A methionine on one strand of the target, a putative DNA-binding WGR domain protein from Nonomuraea, lies amid a hydrophobic patch bordered by a helix and several charged side chains. A 69-residue minibinder is modelled against this site. All structures and binding effects described here are computed predictions, not laboratory measurements.

Target sequence: MQTKAMGMELTFTDDKSNKFYRVIIVRGAVIVLFGPNNGRSRGQAKVHPYPQANANALINAARDLATAKERKGYTISRDLVTFLVESVDVLSCTDGDKDRKDAAITRIVTQFLDASTSAGTSPAGTTPAA

Starting binder: SERFRRARKRYSERDVRLVVRYKRGEVPNEDLTLGERFVVHYLIAFDPDFSDEAVEEYARRDREEAAAQ

Folding the sequences together gives this model.
Amino acid sequence: MQTKAMGMELTFTDDKSNKFYRVIIVRGAVIVLFGPNNGRSRGQAKVHPYPQANANALINAARDLATAKERKGYTISRDLVTFLVESVDVLSCTDGDKDRKDAAITRIVTQFLDASTSAGTSPAGTTPAA
Amino acid sequence: SERFRRARKRYSERDVRLVVRYKRGEVPNEDLTLGERFVVHYLIAFDPDFSDEAVEEYARRDREEAAAQ
Repeated sequence: MQTKAMGMELTFTDDKSNKFYRVIIVRGAVIVLFGPNNGRSRGQAKVHPYPQANANALINAARDLATAKERKGYTISRDLVTFLVESVDVLSCTDGDKDRKDAAITRIVTQFLDASTSAGTSPAGTTPAA
Repeated sequence: SERFRRARKRYSERDVRLVVRYKRGEVPNEDLTLGERFVVHYLIAFDPDFSDEAVEEYARRDREEAAAQ
């Protein structure tokens, strides 16, 4: 069983740093991933659970996290894309079992990266407003 | 409609209008701030109250109200 997720990646690059920041929205949580921009698929992760949150709270949390990085000089490197993840991974990404949690997060971020690469430069806005 | 009323209970008028303007081609994606992109694209993709049909209804009502002044 699959469900929708949405994610964006920002990067910061200067003479001494090359690092990413990924924000992924799933049902009931915002997952952030960060680390050196060296071709790794995951990075370190933090999960912010929102089990009872309405969509507004989830959107605001993700926006605030990403906007804070933008203010620090990060720029969008992978614009927002909608993608499918396994429902079991969404449940597991807030699991108390660390191995199950880490495996779920790894699969979610892999699906994000795959979807972002397949979507090219304009993943969400391909249809003009009617 | 009931769908429009339900959407306005959960989202501000500003956010609803932004989605409508975006879908009408009045605001390109690159002109949206990062925060606006989260709002617009989340609602279009995930919220049934912002389907293409619903957004056209919102846009039609807005035009009819403006013409009635």

That methionine is target Met8, and the binder initially meets it with Leu34 and Phe38 of its third helix. Binder His41, Tyr42, Leu43 and Phe46 extend the packing, while binder Asn29 and Arg37 make polar contacts with target Asp79. Each candidate makes swaps in the incumbent, the best binder so far.

Swapping leucine 34 to alanine and phenylalanine 38 to asparagine is predicted to make binding much weaker. Binder Leu34 originally touches target Met8, Ala66, Glu70 and Ile76, and binder Phe38 fills a hollow that includes target Val23, Ile25, Ala62 and Leu80. The candidate cannot be placed reliably. A polar amide plausibly suits that hollow poorly, though the swaps are not separated.

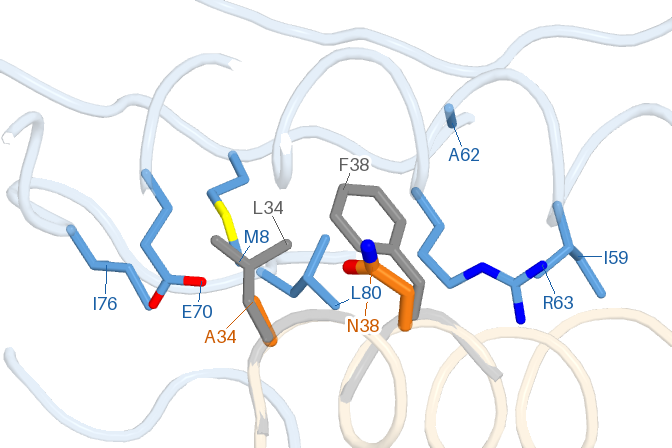
Phenylalanine 38 to asparagine and leucine 34 to alanine are laid onto the earlier pose, old side chains gray and new orange, with target residues including Met8, Ala62 and Ile76 in blue. Throughout, dashed lines are the polar contacts of just the one model drawn; the discussion ignores those that don't recur across predictions.

The predicted affinity conferred by lysine 23 to isoleucine with histidine 41 to alanine falls far below the incumbent's. Binder Lys23, in the second helix, has no lasting target contact, whereas binder His41 rests on target Leu80. No dependable complex emerges, which could reflect lost packing, a disturbed binder fold or both.

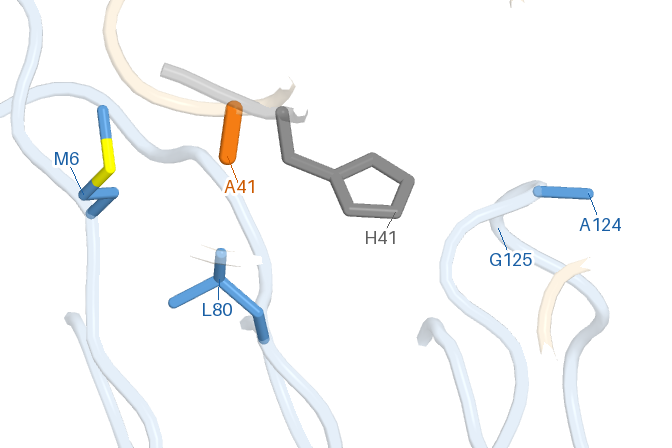
Histidine 41 to alanine is shown with target residues including Met6 and Leu80.

Introduced into the incumbent, leucine 34 to proline and histidine 41 to alanine produce a loss in modelled binding. Binder Pro34 trades target Ala66 for Leu10, and binder Ala41 still reaches target Leu80. Binder Asp15 gains a salt bridge to target Arg63, which binder Phe38 no longer touches. Proline may alter the start of the helix. Since this complex holds together, Ala41 does not by itself rule out docking.

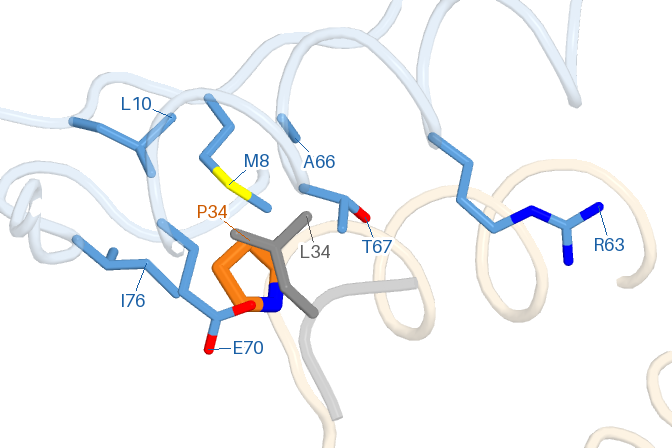
Leucine 34 to proline is shown near target Met8, Leu10, Glu70 and Ile76.

It would seem that tyrosine 11 to leucine leaves predicted affinity lower. Binder Tyr11 lies in a loop and leans on target Ala55, while the leucine only grazes target Asn56. The shorter side chain probably lacks the ring's reach, and a new contact between binder His41 and target Met6 does not compensate.

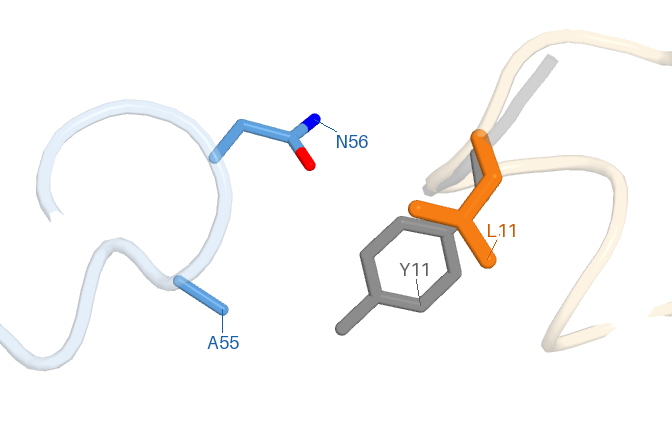
Tyrosine 11 to leucine is shown beside target Ala55 and Asn56.

Swapping tyrosine 22 to tryptophan and phenylalanine 38 to isoleucine is expected to weaken binding greatly. Neither residue at binder position 22 engages the target steadily. Binder Ile38 keeps only target Met8 and Ala62 from the ring's broad footprint, and binder Asn29 loses its hydrogen bond to target Asp79, although the salt bridge from binder Asp15 to target Arg63 forms. Either swap could be responsible.

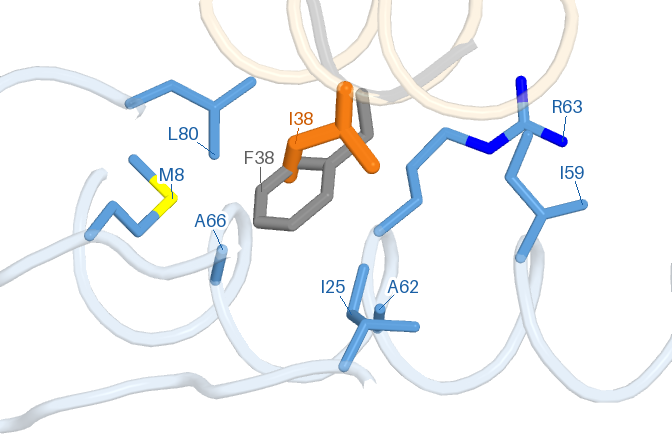
Phenylalanine 38 to isoleucine is shown among target Met8, Ile25, Ala62 and Leu80.

The computed affinity conferred by leucine 34 to alanine with phenylalanine 38 to isoleucine exceeds the incumbent's. Binder Ala34 retains target Met8 and Ile76 and adds a backbone hydrogen bond with target Glu70, while binder Ile38 meets target Met8 and Ala62. Binder Tyr11 gains target Asn56 and Ile59, and binder Asp15 pairs with target Arg63. Each swap has fared badly with another partner, so context matters: smaller nonpolar residues at both positions may let the helix settle differently. Both swaps are carried forward.

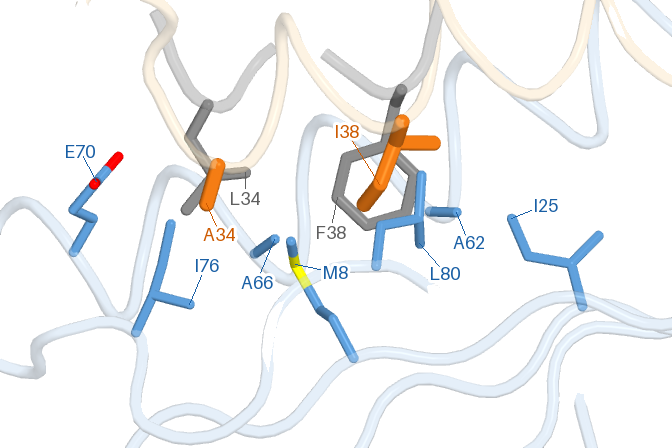
Phenylalanine 38 to isoleucine and leucine 34 to alanine are shown with target Met8, Ala62, Glu70 and Ile76.

Introduced into this new incumbent, lysine 9 to serine and valine 39 to leucine produce a gain in predicted binding. Binder position 9, in the first helix, has no steady target contact either way. Binder Val39 touches target Arg63, whereas the longer leucine reaches target Ile59, which binder Leu43 gives up. Binder Arg10 also gains target Asn56, and binder Arg37 gains target Met8. The leucine offers the more direct explanation, but its effect is not isolated. Both swaps are kept.

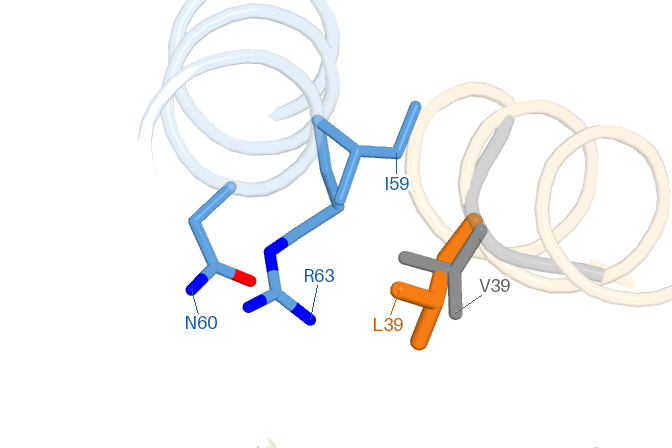
Valine 39 to leucine is shown beside target Ile59, Asn60 and Arg63.

Tyrosine 42 to glutamine appears to leave modelled affinity higher. Binder Gln42 preserves the tyrosine's contacts with target Met6, Ile25 and Ile59, dropping Leu58. Binder Ile38 now reaches target Ile25 and Arg63, and binder Leu39 moves from target Ile59 to Arg63, while binder Tyr11 and Phe46 lose some packing. A long but slimmer side chain may give its neighbors room to seat. The swap joins the incumbent.

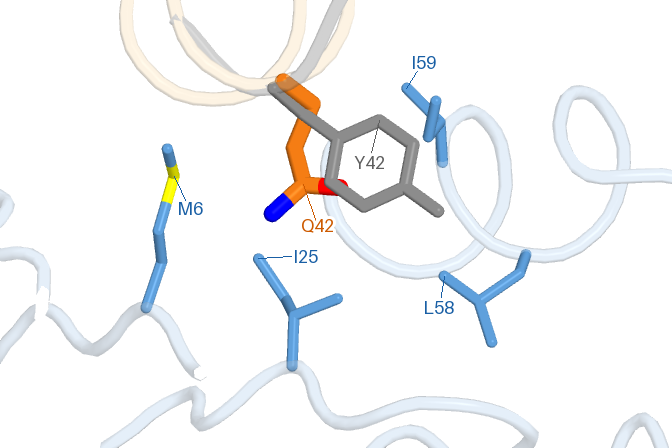
Tyrosine 42 to glutamine is shown with target Met6, Ile25, Leu58 and Ile59.

Swapping tyrosine 11 to phenylalanine and glycine 35 to tyrosine should, by prediction, make binding far weaker. Binder Tyr11 contacts target Asn56, and binder Gly35 skims the target helix at Arg63, Ala66, Thr67 and Glu70. The candidate finds no convincing placement. A ring probably cannot fit where glycine sits, though the lost hydroxyl at position 11 may contribute.

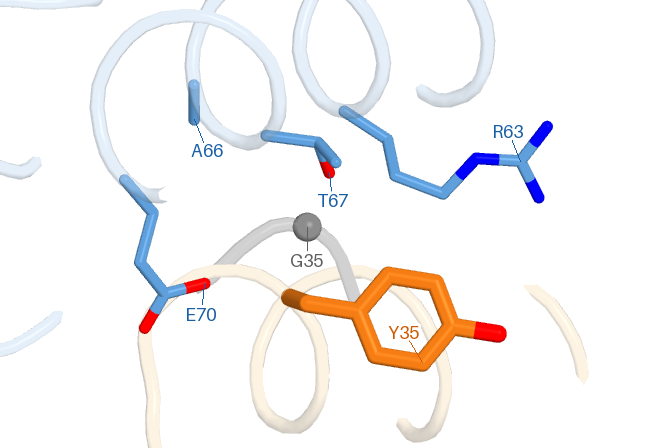
Glycine 35 to tyrosine is shown facing target Arg63, Ala66, Thr67 and Glu70.

The expected affinity conferred by alanine 34 to tyrosine with arginine 37 to histidine trails the incumbent's by a wide margin. Binder Ala34 and Arg37 both lie against target Met8 and Ile76, and the arginine forms a salt bridge with target Asp79. The new arrangement is uncertain. Tyrosine may crowd the patch, and the shorter, mostly neutral histidine is unlikely to sustain the bridge.

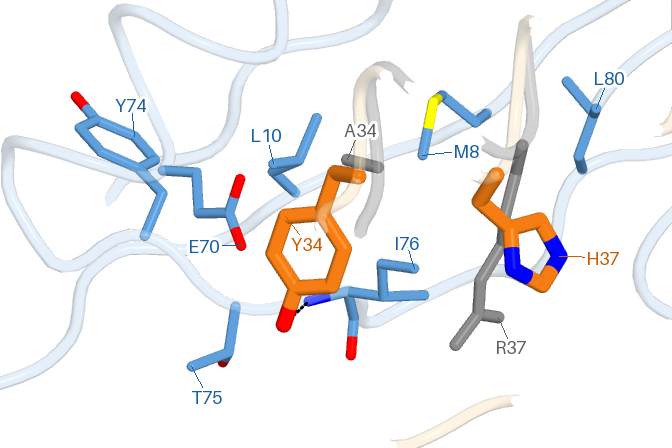
Alanine 34 to tyrosine and arginine 37 to histidine are shown near target Met8, Glu70, Ile76 and Leu80.

Placed in the incumbent, threonine 33 to isoleucine and phenylalanine 46 to isoleucine produce a large loss in computed binding. Binder Thr33, in the loop before the third helix, only brushes target Glu70, and binder Phe46 lies against target Lys4. These light contacts do little to explain why no reliable complex results. Threonine often caps a helix, so the cost may lie within the binder.

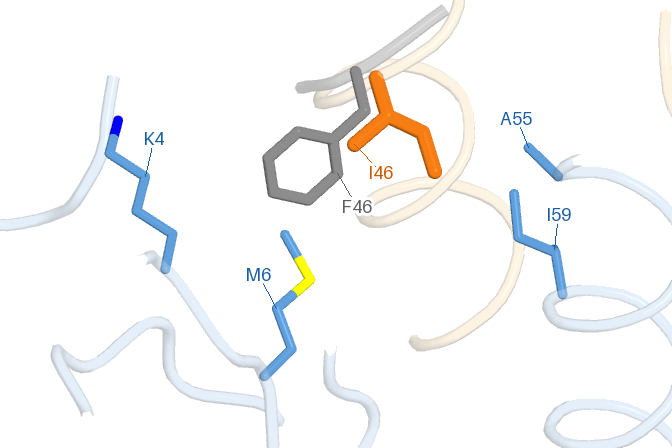
Phenylalanine 46 to isoleucine is laid onto the earlier pose with target Lys4, Met6, Ala55 and Ile59.

It would seem that leucine 39 to isoleucine with alanine 45 to serine leaves predicted affinity much lower. Binder Ile39 keeps target Arg63 and adds Ile59, while binder position 45 exchanges a marginal contact with target Met6 for one with Thr82. Despite some gains elsewhere, binder Arg10, His41 and Gln42 lose target Asn56, Met6 and Ile25, respectively. Both new residues favor helices less than those they replace, which may unsettle this face.

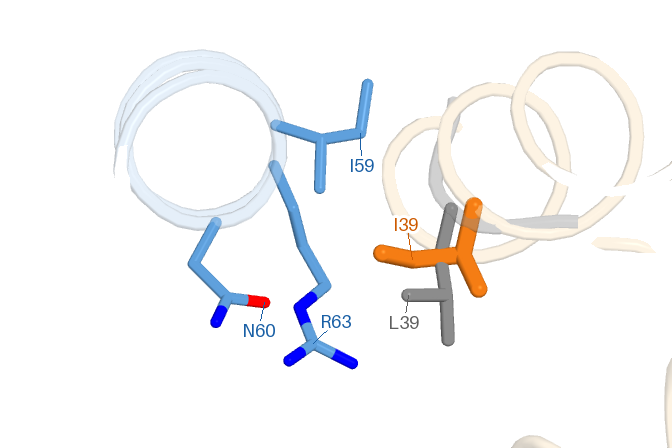
Leucine 39 to isoleucine is shown beside target Ile59, Asn60 and Arg63.

Swapping glycine 35 to leucine and leucine 43 to valine is predicted to weaken binding sharply. Binder Gly35 lies just off the target helix, and binder Leu43 hardly reaches target Ile59, yet the candidate has no trustworthy docked position. As with tyrosine, bulk at position 35 probably obstructs the helix, although neither swap is tested alone.

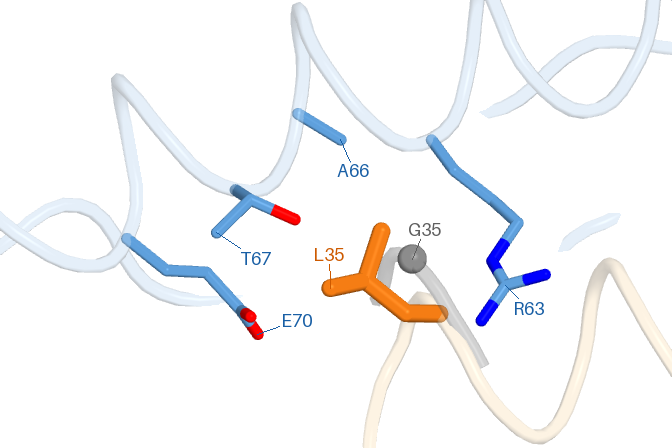
Glycine 35 to leucine is shown facing target Arg63, Ala66, Thr67 and Glu70.

The modelled affinity conferred by arginine 10 to tryptophan roughly equals the incumbent's. Binder Arg10 touches target Asn56, and the tryptophan adds target Ala57 and a backbone hydrogen bond with target Asn60. Binder Tyr11 also gains a hydrogen bond to target Asn56 and packing against Asn60. The broader interface brings no clear advantage, for reasons the contacts do not reveal, and the incumbent stands.

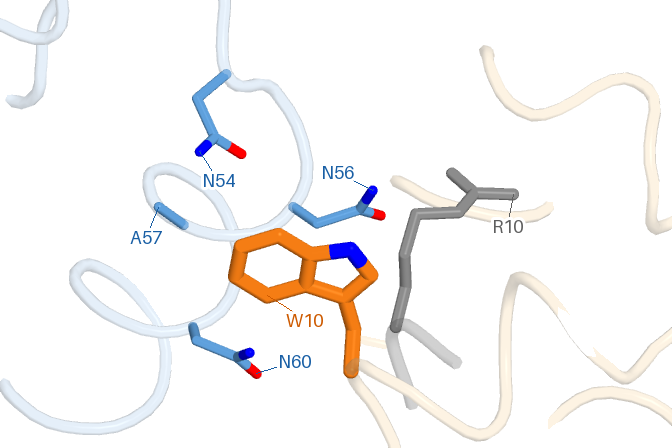
Arginine 10 to tryptophan is shown with target Asn54, Asn56, Ala57 and Asn60.

Introduced together, alanine 34 to isoleucine and glutamine 42 to threonine produce a steep loss in predicted binding. Binder Ile34 touches target Met8, Glu70 and Ile76 but lacks the backbone hydrogen bond, and binder Thr42 falls short of target Ile25. The salt bridge from binder Asp15 to target Arg63 also disappears. Added bulk at one end of the helix and reduced reach further along may shift its seating.

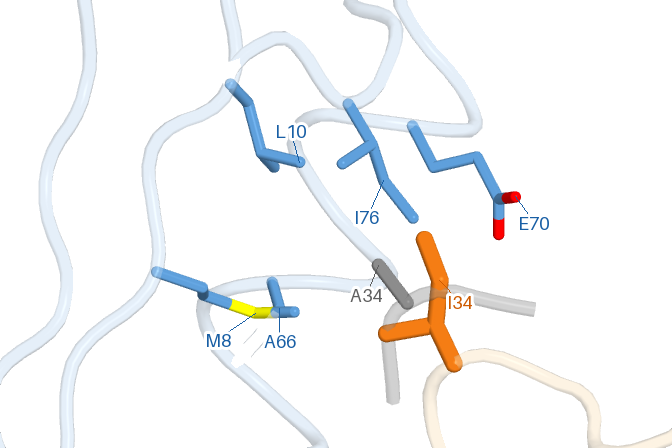
Alanine 34 to isoleucine is shown among target Met8, Ala66, Glu70 and Ile76.

Phenylalanine 4 to tyrosine with arginine 10 to tryptophan appears to leave computed affinity higher. Binder Trp10 and Tyr11 repeat the contacts seen with tryptophan alone, and target Asn56 now also forms hydrogen bonds with binder Trp10 and Asp47. Binder position 4 has no steady target contact before or after. Because tryptophan alone is about neutral, Tyr4 seems to make the difference in this pairing, perhaps by adjusting the first helix. Both swaps are carried forward.

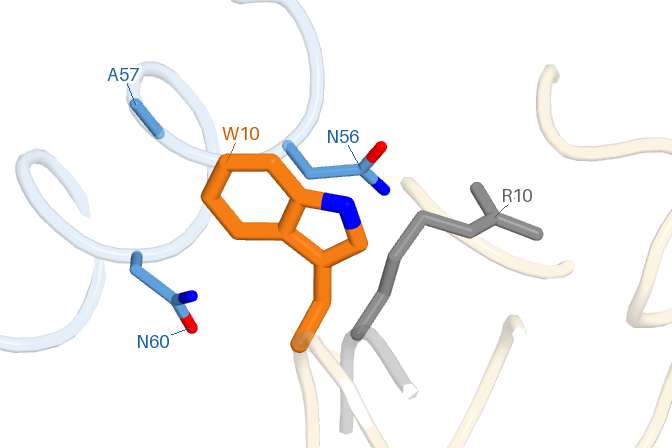
Arginine 10 to tryptophan is shown beside target Asn56, Ala57 and Asn60.

Swapping arginine 37 to aspartate and isoleucine 38 to leucine is expected to make binding much weaker. Binder Arg37 pairs with target Asp79, and binder Ile38 fits among target Met8, Ile25, Ala62 and Arg63. The candidate yields no credible complex. Aspartate would replace an attraction with like charges, and leucine's different branching may also fit less well.

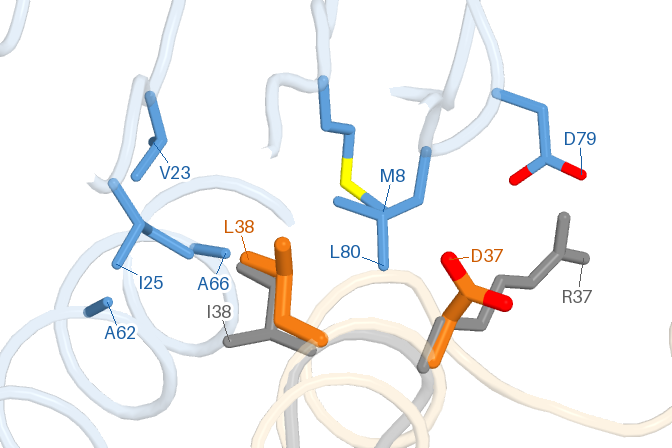
Isoleucine 38 to leucine and arginine 37 to aspartate are laid onto the earlier pose near target Met8, Ile25, Ala62 and Asp79.

The predicted affinity conferred by alanine 34 to tyrosine lags far behind the incumbent's. Binder Ala34 sits against target Met8 and Ile76 with a backbone hydrogen bond to Glu70, while the tyrosine version cannot be positioned with confidence. This swap alone suffices for the loss, most likely because the ring is too large for the space.

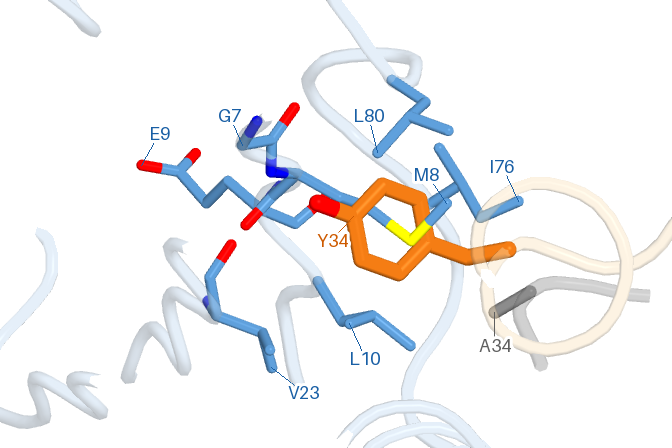
Alanine 34 to tyrosine is laid onto the earlier pose near target Met8, Leu10, Val23 and Ile76.

Introduced into the incumbent, alanine 34 to glutamate and isoleucine 38 to leucine produce a large loss in modelled binding. Binder Ala34 and Ile38 both cover target Met8, and no settled arrangement remains after their replacement. Glutamate would bring a negative charge onto a hydrophobic patch near target Glu70. Binder Leu38 appears only alongside acidic swaps, so its own effect is unresolved.

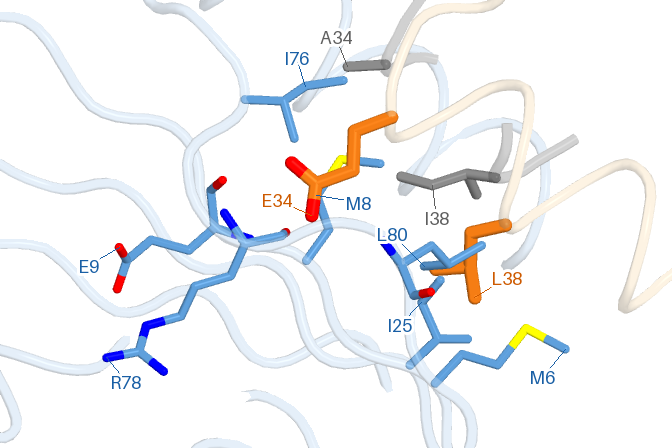
Isoleucine 38 to leucine and alanine 34 to glutamate are laid onto the earlier pose near target Met8, Ile25, Ile76 and Leu80.

The best design overall carries Tyr4, Ser9, Trp10, Ala34, Ile38, Leu39 and Gln42. It is predicted to bind far better than the starting binder, with a confidently modelled interface.

Final binder: SERYRRARSWYSERDVRLVVRYKRGEVPNEDLTAGERILVHQLIAFDPDFSDEAVEEYARRDREEAAAQ

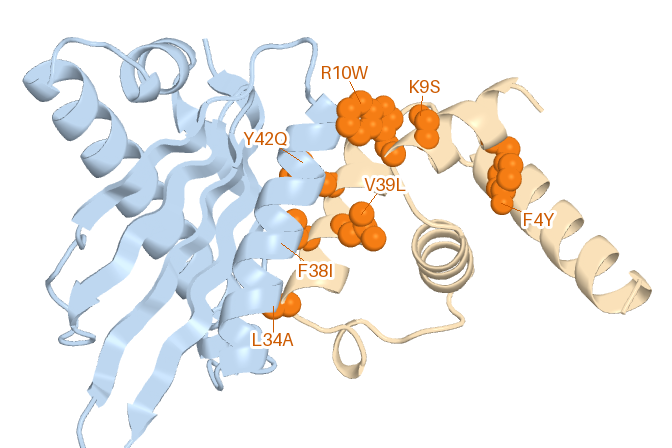
The whole final complex is shown with the target pale blue, the binder pale orange and the side chains that differ from the start as orange spheres.

The predictions favor a binder whose third helix lays moderately sized side chains across target Met6, Met8, Ile25 and Ile59. On the binder, that means alanine at 34 paired with isoleucine at 38, leucine at 39, and a slender glutamine in place of tyrosine at 42, with His41 and Phe46 retained alongside. Around this core, they favor complementary charges, with binder Arg37 facing target Asp79 and binder Asp15 facing target Arg63. They also favor aromatic hydrogen-bonding residues at binder positions 10 and 11 against target Asn56 and Asn60, with Trp10 accompanied by Tyr4.

The clearest things to avoid are tyrosine at binder position 34 and leucine at 11, each unfavorable on its own. Paired swaps also argue, less directly, against bulk at 35, acidic residues at 34 or 37, a polar residue at 38 and a short branched one at 42. Extra contacts alone do not ensure better predicted binding, and neighboring positions on the helix are best judged together.